# Redesigning a minibinder against a class IV aminotransferase

The target was a class IV aminotransferase from Megasphaera, possibly a single domain of it.

Target sequence: TMSIFYEIEFAKYILPYLFCNMQGQLTEGAVSNLFFIKNGRLYTPPVEAGLLPGIIRSYLCQCYDVIEKPLYPEDIRTFDECFLTNSLMGLMPVRRFGTVAFPVSSETQTAALFRRYEADKSLPFPLSIRRAGERPGRPCPSR

Starting binder: NLLELLKKNGFLPVNNFEFDDEEGKSEEDREFQREMYKRMARFVMVVLALLAGIKDPKEIEEMMEDYLQREINNEEDYEKLIDEFVEKLKNQ

This is the structural model for those sequences.
């Protein structure tokens, strides 16, 4: 039997952890979705891996060319950056994933995505290209 | 220990804290780091308050207000802040 205090103590430890499915594929963190960046392209585990897609995951998949594919722990070292998403924190960079370290700074691609998301929060379909001053709107056309 | 149990059950550790400590880090980088800690702290505090049975968003925001005014510059600051908030929840 667990007390409410045990549940609270457990939650504060598990919230930054990621889960794998029974096939060993990366899925998501507790109440957050997982993304990687490689060569300027976004990667995320597919919904079929057993994750709950959040609002920010949907935003990114609608506004950017996101590659949804099965990802495994051994794939982690092949990526340039890693971040988590949920509506409460926005886009949160990951500094270290197991033994793999990622750069975290104001000049990373994750930081740029964070700033763009924060600027576009009131709109469902921001532009997919990075242009200062362009109005957000309908799904981003190829312009 | 707890970490070993989590690994055995398919959980993988992720650290969202500490930027590179290399010389010459800009104030922009430090400000970005503080913002990321603040957002993680807000997220964790909201989830913990909900688990403790507090459902009114205004009440949750009021409980967090004093904590979110603190600067969080590193992982130690973050862990201390979360531990204090958990103690506040236990004393409700």
């Amino acid at each position: 039997t667990m007390s409410i205090f045990y549940e609270i103590e457990f939650a504060k430890y598990i919230l930054p952890y990621l889960f794998c499915n029974m096939q060993g594929q990366l899925t998501e963190g507790a109440v957050s979705n997982l993304f990687f960046i490689k060569n300027g392209r976004l990667y995320t585990p597919p919904v079929e891996a057993g994750l709950l897609p959040g609002i920010i995951r949907s935003y990114l998949c609608q506004c950017y060319d996101v590659i949804e594919k099965p990802l495994y722990p051994e794939d982690i070292r092949t990526f340039d950056e890693c971040f988590l998403t949920n509506s409460l924190m926005g886009l949160m960079p990951v500094r270290r994933f197991g033994t793999v370290a990622f750069p975290v700074s104001s000049e990373t691609q994750t930081a740029a995505l964070f700033r763009r998301y924060e600027a576009d929060k009131s709109l469902p379909f921001p532009l997919s290209i990075r242009r200062a001053g362009e109005r957000p709107g309908r799904p981003c056309p190829s312009r | 220990n707890l970490l070993e149990l989590l690994k055995k059950n398919g959980f993988l550790p992720v650290n969202n804290f500490e930027f590179d400590d290399e010389e010459g880090k800009s104030e922009e980088d430090r400000e970005f780091q503080r913002e990321m800690y603040k957002r993680m702290a807000r997220f964790v505090m909201v989830v913990l308050a909900l688990l403790a049975g507090i459902k009114d968003p205004k009440e949750i925001e009021e409980m967090m207000e004093d904590y979110l005014q603190r600067e969080i510059n590193n992982e130690e600051d973050y862990e201390k802040l979360i531990d204090e908030f958990v103690e506040k929840l236990k004393n409700q």

Every structure and every change in binding described here was computed, not measured.

## The binder's strand and helical face

Round 1 tried P13->T/V86->H on the starting binder, the first template. P13, in the binder's strand, touched target Y17 and made a backbone hydrogen bond to target G98, while V86 in helix 4 rested on target I8. Predicted affinity was about the same, so the template stayed. Both new residues kept those partners despite a shift in pose, suggesting some tolerance at these sites.

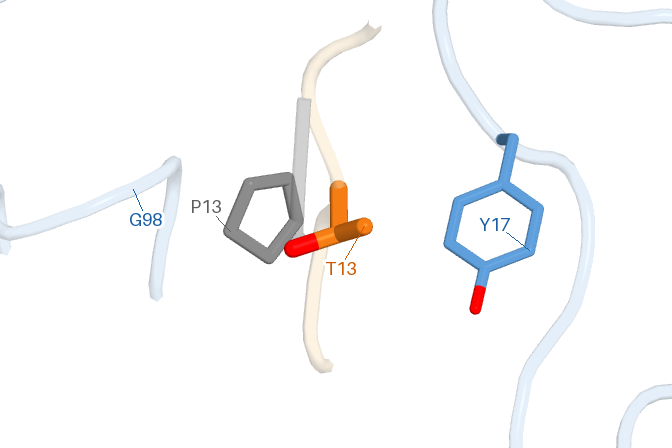
P13->T near target Y17 and G98, with the old side chain gray, the new one orange and target residues blue. Only one of the repeated predictions is pictured each time, with dashes for its possible hydrogen bonds; some don't hold up in repeat predictions, and the text doesn't count them.

Round 2 made the replacements D29->H/L48->E in helix 2. D29 had touched target S105 and hydrogen-bonded to S106, and L48 had lain against target I8 and K12. The variant performed on a par with the template in silico and was set aside. H29 retained a bond to target S106 through its backbone, and E48 met target A11 instead.

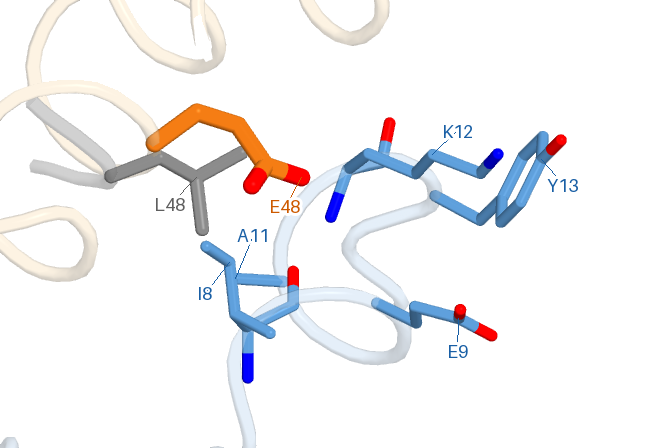
L48->E beside target I8, A11 and K12.

Round 3 combined L12->F/R39->W/M40->F/K90->M. L12 had paired with target L18 and touched C20, P73 and F97. R39 had engaged target M89, F114 and E118, M40 target M89 and M92, and K90 target F5 and E9. By the model, this design was far less likely to bind. It could not be placed reliably on the target, so crowding by the added aromatic rings and loss of salt bridges are only guesses at the cause.

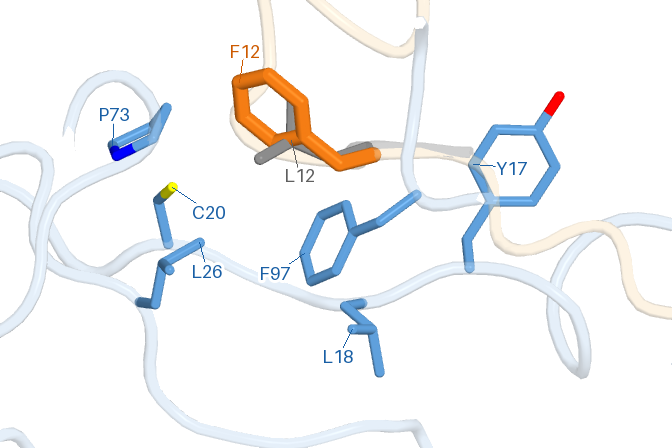
L12->F among target L18, C20, P73 and F97.

Round 4 tested L51->A alone, at a helix 2 leucine that only grazed target I4, E7 and A11. It outperformed the template in silico and took its place. A51 sat against target E7, and farther away the binder gained a backbone bond to target P16 and a salt bridge to target R96. A small, helix-friendly alanine may have let the binder settle more closely.

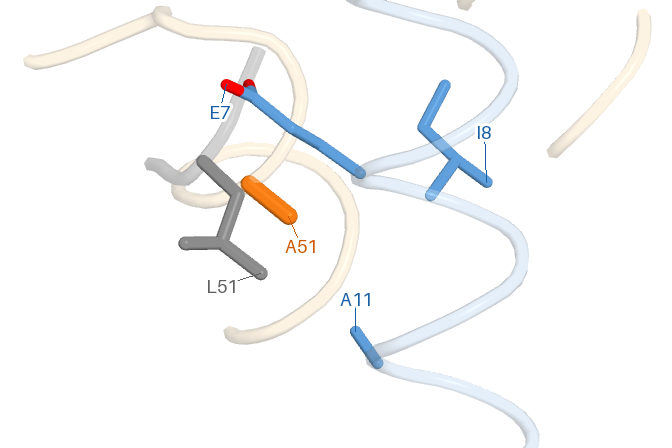
L51->A facing target E7, I8 and A11.

## The loops around the strand and the start of helix 2

Round 5 introduced F17->I/F32->Y. Loop residue F17 had no stable partner, whereas F32 lay on target P93, S105, S106 and A111. Predicted affinity was higher, and both replacements were kept. Y32 had the same neighbors, but I17 bonded to the backbone of target P16 and nestled among target L18, V94 and F97. Binder G10 and L12 lost their backbone pairings, suggesting that the strand had slid along the target. Covering that hydrophobic patch is a plausible source of the gain, though neither replacement was tested alone.

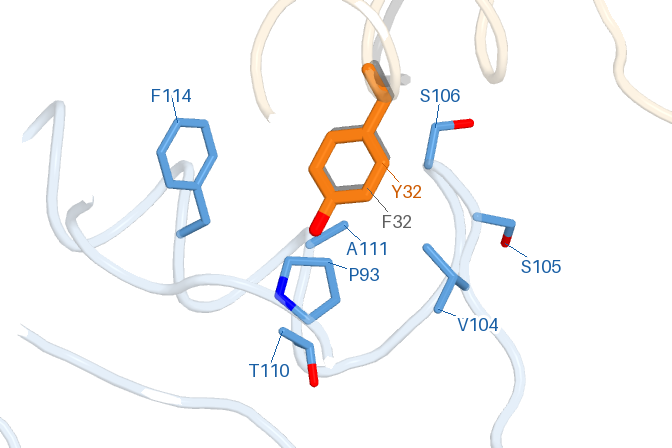
F32->Y near target P93, S105, S106 and A111.

In round 6, P13->I/M36->W changed a proline lying on target Y17 and F19 and a methionine lying on target M92, P93 and F114. The pair was predicted to diminish binding sharply. No trustworthy complex emerged to explain why. Tryptophan may have been too large for the site, or the strand may have needed proline's rigidity in its new position.

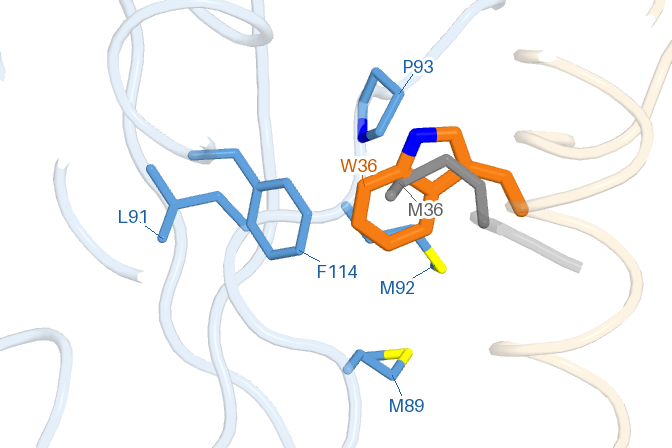
M36->W beside target M92, P93 and F114.

Round 7 tried D29->E/Y32->F, lengthening the acid that bonded to target S106 and removing the hydroxyl from the ring on target P93, S105, S106 and A111. The variant underperformed in silico. E29 kept the hydrogen bonds, but the pose moved and F32 no longer reached target P93. Either the longer acid or the missing hydroxyl could have unsettled this end of the helix.

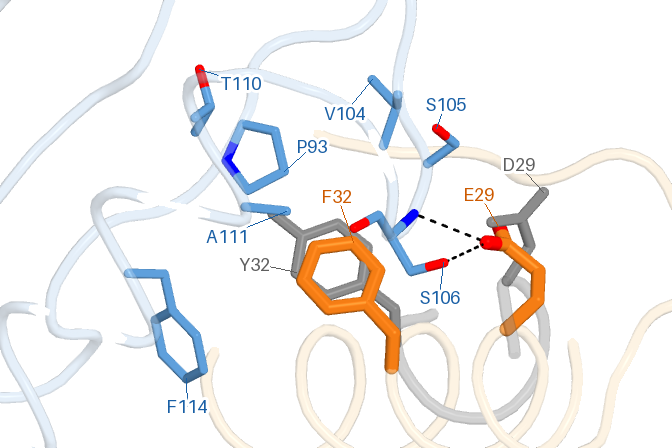
Y32->F and D29->E around target P93, S105, S106 and A111.

Round 8 brought N9->R/N15->G/N16->Q/E65->A. N9 and E65 had no lasting target contacts. N15 paired with target L18 and touched F97 and G98, while N16 paired with target G98 and touched Y17. The model rated this design more likely to bind, and it became the template. R9 formed a salt bridge with target E28 and leaned on L52, G15 kept its backbone pairing, and Q16 bonded to the backbone of target Y13. A65 stayed out of contact. The longer reach of arginine and glutamine may have helped, but the credit cannot be divided.

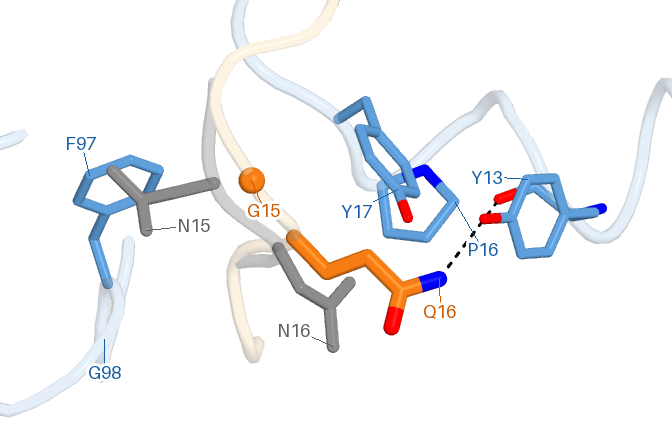
N16->Q and N15->G near target Y13, Y17, F97 and G98.

Round 9 applied E35->S/M36->N. Both old residues touched target F114, and M36 also met target M92 and P93. The pair was predicted to boost binding and was carried forward. S35 only brushed target F114, while N36 stayed on M92 and P93. Binder R39 gave up its salt bridge to target E118, gaining a bond to the backbone of target L91 and contact with M92. The shorter side chains perhaps made room for that arginine.

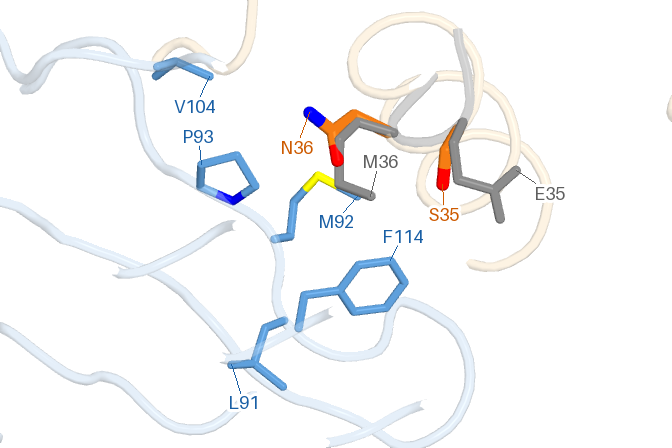
M36->N and E35->S near target L91, M92, P93 and F114.

Round 10 tested G10->A/I17->L/E28->Q/Y32->N. G10 had skimmed target C20 to M22, and I17 had contacted target P16, L18, L84, V94 and F97. Binder E28 touched target S106, as did Y32, which also covered target P93, S105 and A111. Predicted affinity fell. A10 and Q28 changed little, but L17 kept only target L84 and V94, and N32 only target S106. Thinner packing at those two sites seems the likeliest cause.

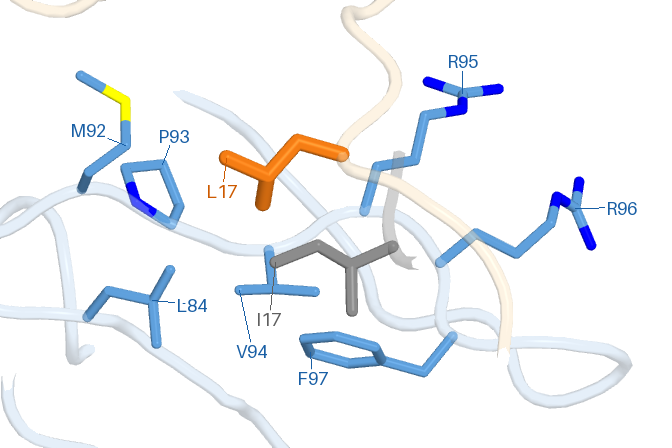
I17->L among target L84, V94 and F97.

Round 11 made G15->L/F19->L. G15 had paired with the backbone of target L18, and binder F19 had covered target L84, M92 and V94. The result was less likely to bind, by the model. L15 kept the pairing and reached target F97, but binder V14 lost its packing on target L18 and F97, and L19 merely grazed target R95. L15 may have displaced its neighbor, or L19 may have been a poor substitute for the ring.

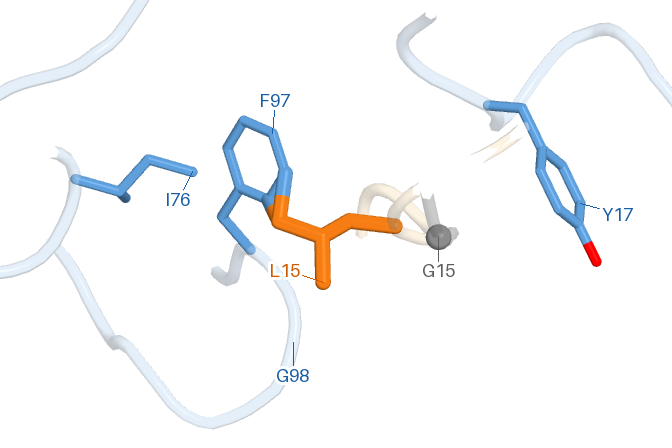
G15->L next to target Y17, F97 and G98.

## Helix 2 and the patch around target L88

In round 12, N36->H/F43->A altered the asparagine on target M92 and P93 and a ring surrounded by target L15, V31, N86, L88 and M89. Predicted affinity was far lower. H36 kept the same partners, whereas A43 reached only target L88. Emptying a largely hydrophobic pocket probably did much of the damage, although the histidine may have contributed.

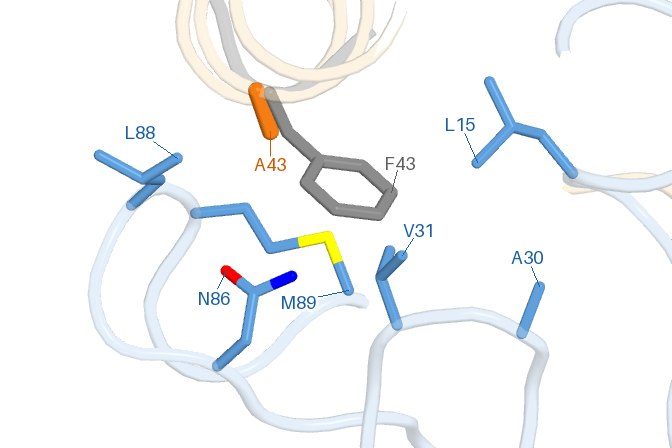
F43->A among target L15, V31, N86, L88 and M89.

Round 13 tried V47->T at a valine resting on target L15. Predicted binding was essentially unchanged, and valine stayed in the template. Threonine, which has nearly the same shape, kept the contact, so the site appeared to tolerate a polar group.

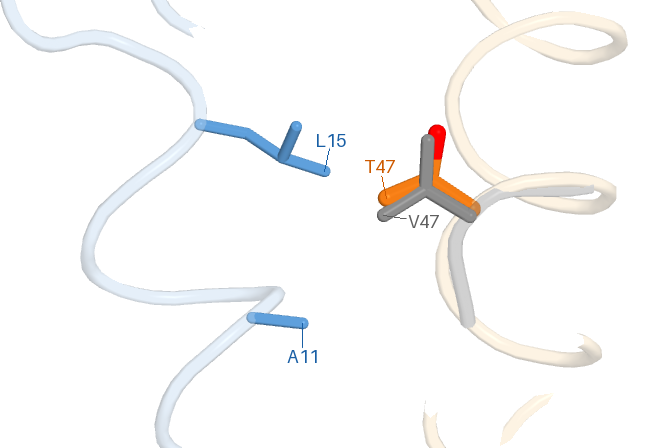
V47->T beside target A11 and L15.

Round 14 paired R39->H/K90->F. R39 had bonded to the backbones of target M89 and L91 and lain along M89, M92 and F114. K90 had touched target F5 and formed a salt bridge with E9. The design underperformed by a wide margin in silico. H39 still met target M89 and F114 but made neither hydrogen bond, and F90 moved to target I4 and I8. Histidine presumably lacked arginine's reach, and phenylalanine could not pair with an acid; either loss could have mattered.

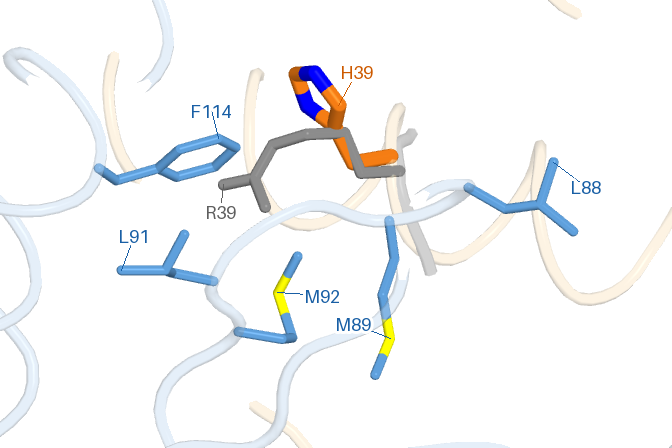
R39->H near target M89, L91, M92 and F114.

Round 15 made the single replacement R42->K, where arginine had only glancing contact with target L88. The model found it about as likely to bind, and it was not adopted. Lysine rested more steadily on that leucine, but the exchange preserved the charge and the added contact apparently counted for little.

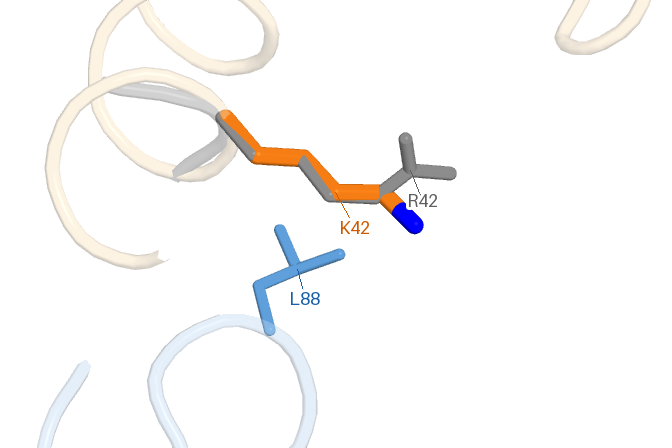
R42->K beside target L88.

Round 16 combined L6->P/Q16->D/Y32->Q/F43->Y. L6 had touched target F19, and Q16 target Y17. Y32 had spanned target P93, S105, S106 and A111, and F43 had filled the pocket by target L88. Together the replacements were predicted to diminish binding. P6, D16 and Y43 kept those partners, but Q32 held only target S106. Losing that ring is one possible cause, as in round 10. Proline may also have distorted helix 1, where binder E4 now lay near the like-charged target E7.

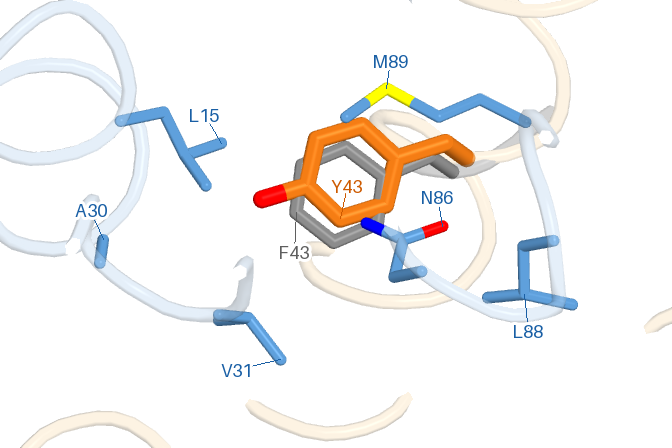
F43->Y among target L15, V31, N86, L88 and M89.

Round 17 tested D20->N/V47->H. Loop residue D20 had lightly brushed target R95, and V47 sat on target L15. The variant outperformed the template in silico and was kept. H47 reached both L15 and V31 of the target. N20 made only faint contacts, but binder D21 now lay against target R95. The broader histidine, a rearranged loop or both could explain the gain.

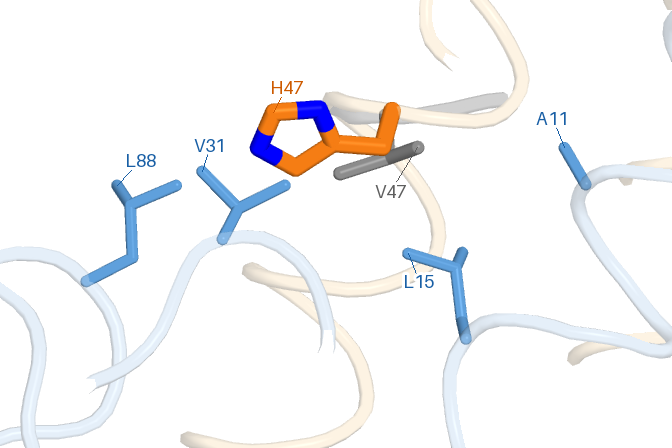
V47->H near target L15, V31 and L88.

## The interface as a whole

The round 17 design was the best overall, with far higher predicted affinity than the starting binder. It carried N9->R/N15->G/N16->Q/F17->I/D20->N/F32->Y/E35->S/M36->N/V47->H/L51->A/E65->A.

Its sequence: NLLELLKKRGFLPVGQIEFNDEEGKSEEDREYQRSNYKRMARFVMVHLALAAGIKDPKEIEEMMADYLQREINNEEDYEKLIDEFVEKLKNQ

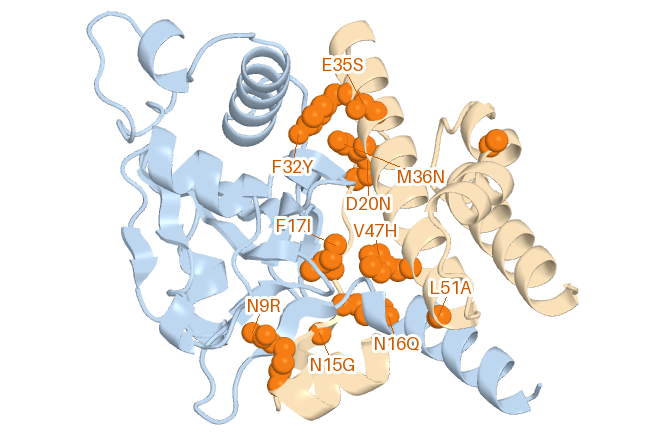
The final complex, with the target pale blue, the binder pale orange and side chains that differ from the start as orange spheres.

The predictions favored a binder whose strand and following loop paired with the backbone of target P16, L18 and C20. Branched hydrophobic residues at binder positions 14 and 17 covered the patch around target L18 and F97, with glycine at 15 leaving them room.

On helix 2, the favored designs had an aromatic ring at 43 for the pocket between target L15, V31, L88 and M89, arginine at 39 to reach the backbone of target M89 and L91, and tyrosine at 32 over target P93. Compact side chains suited binder positions 35, 36 and 51, although only alanine at 51 showed its predicted benefit in isolation. Position 47 accepted polar residues, and 42 took either arginine or lysine. At the edges, binder E18, D21, D83 and K90 complemented the charges of target R96, R95, K12 and E9, respectively.

The predictions disfavored designs that removed the ring at binder position 32 or 43, put rings at 36 or 39, placed proline in helix 1, or dropped the positive charge at 90. Each of those replacements came with others, so they are cautions rather than separately established effects.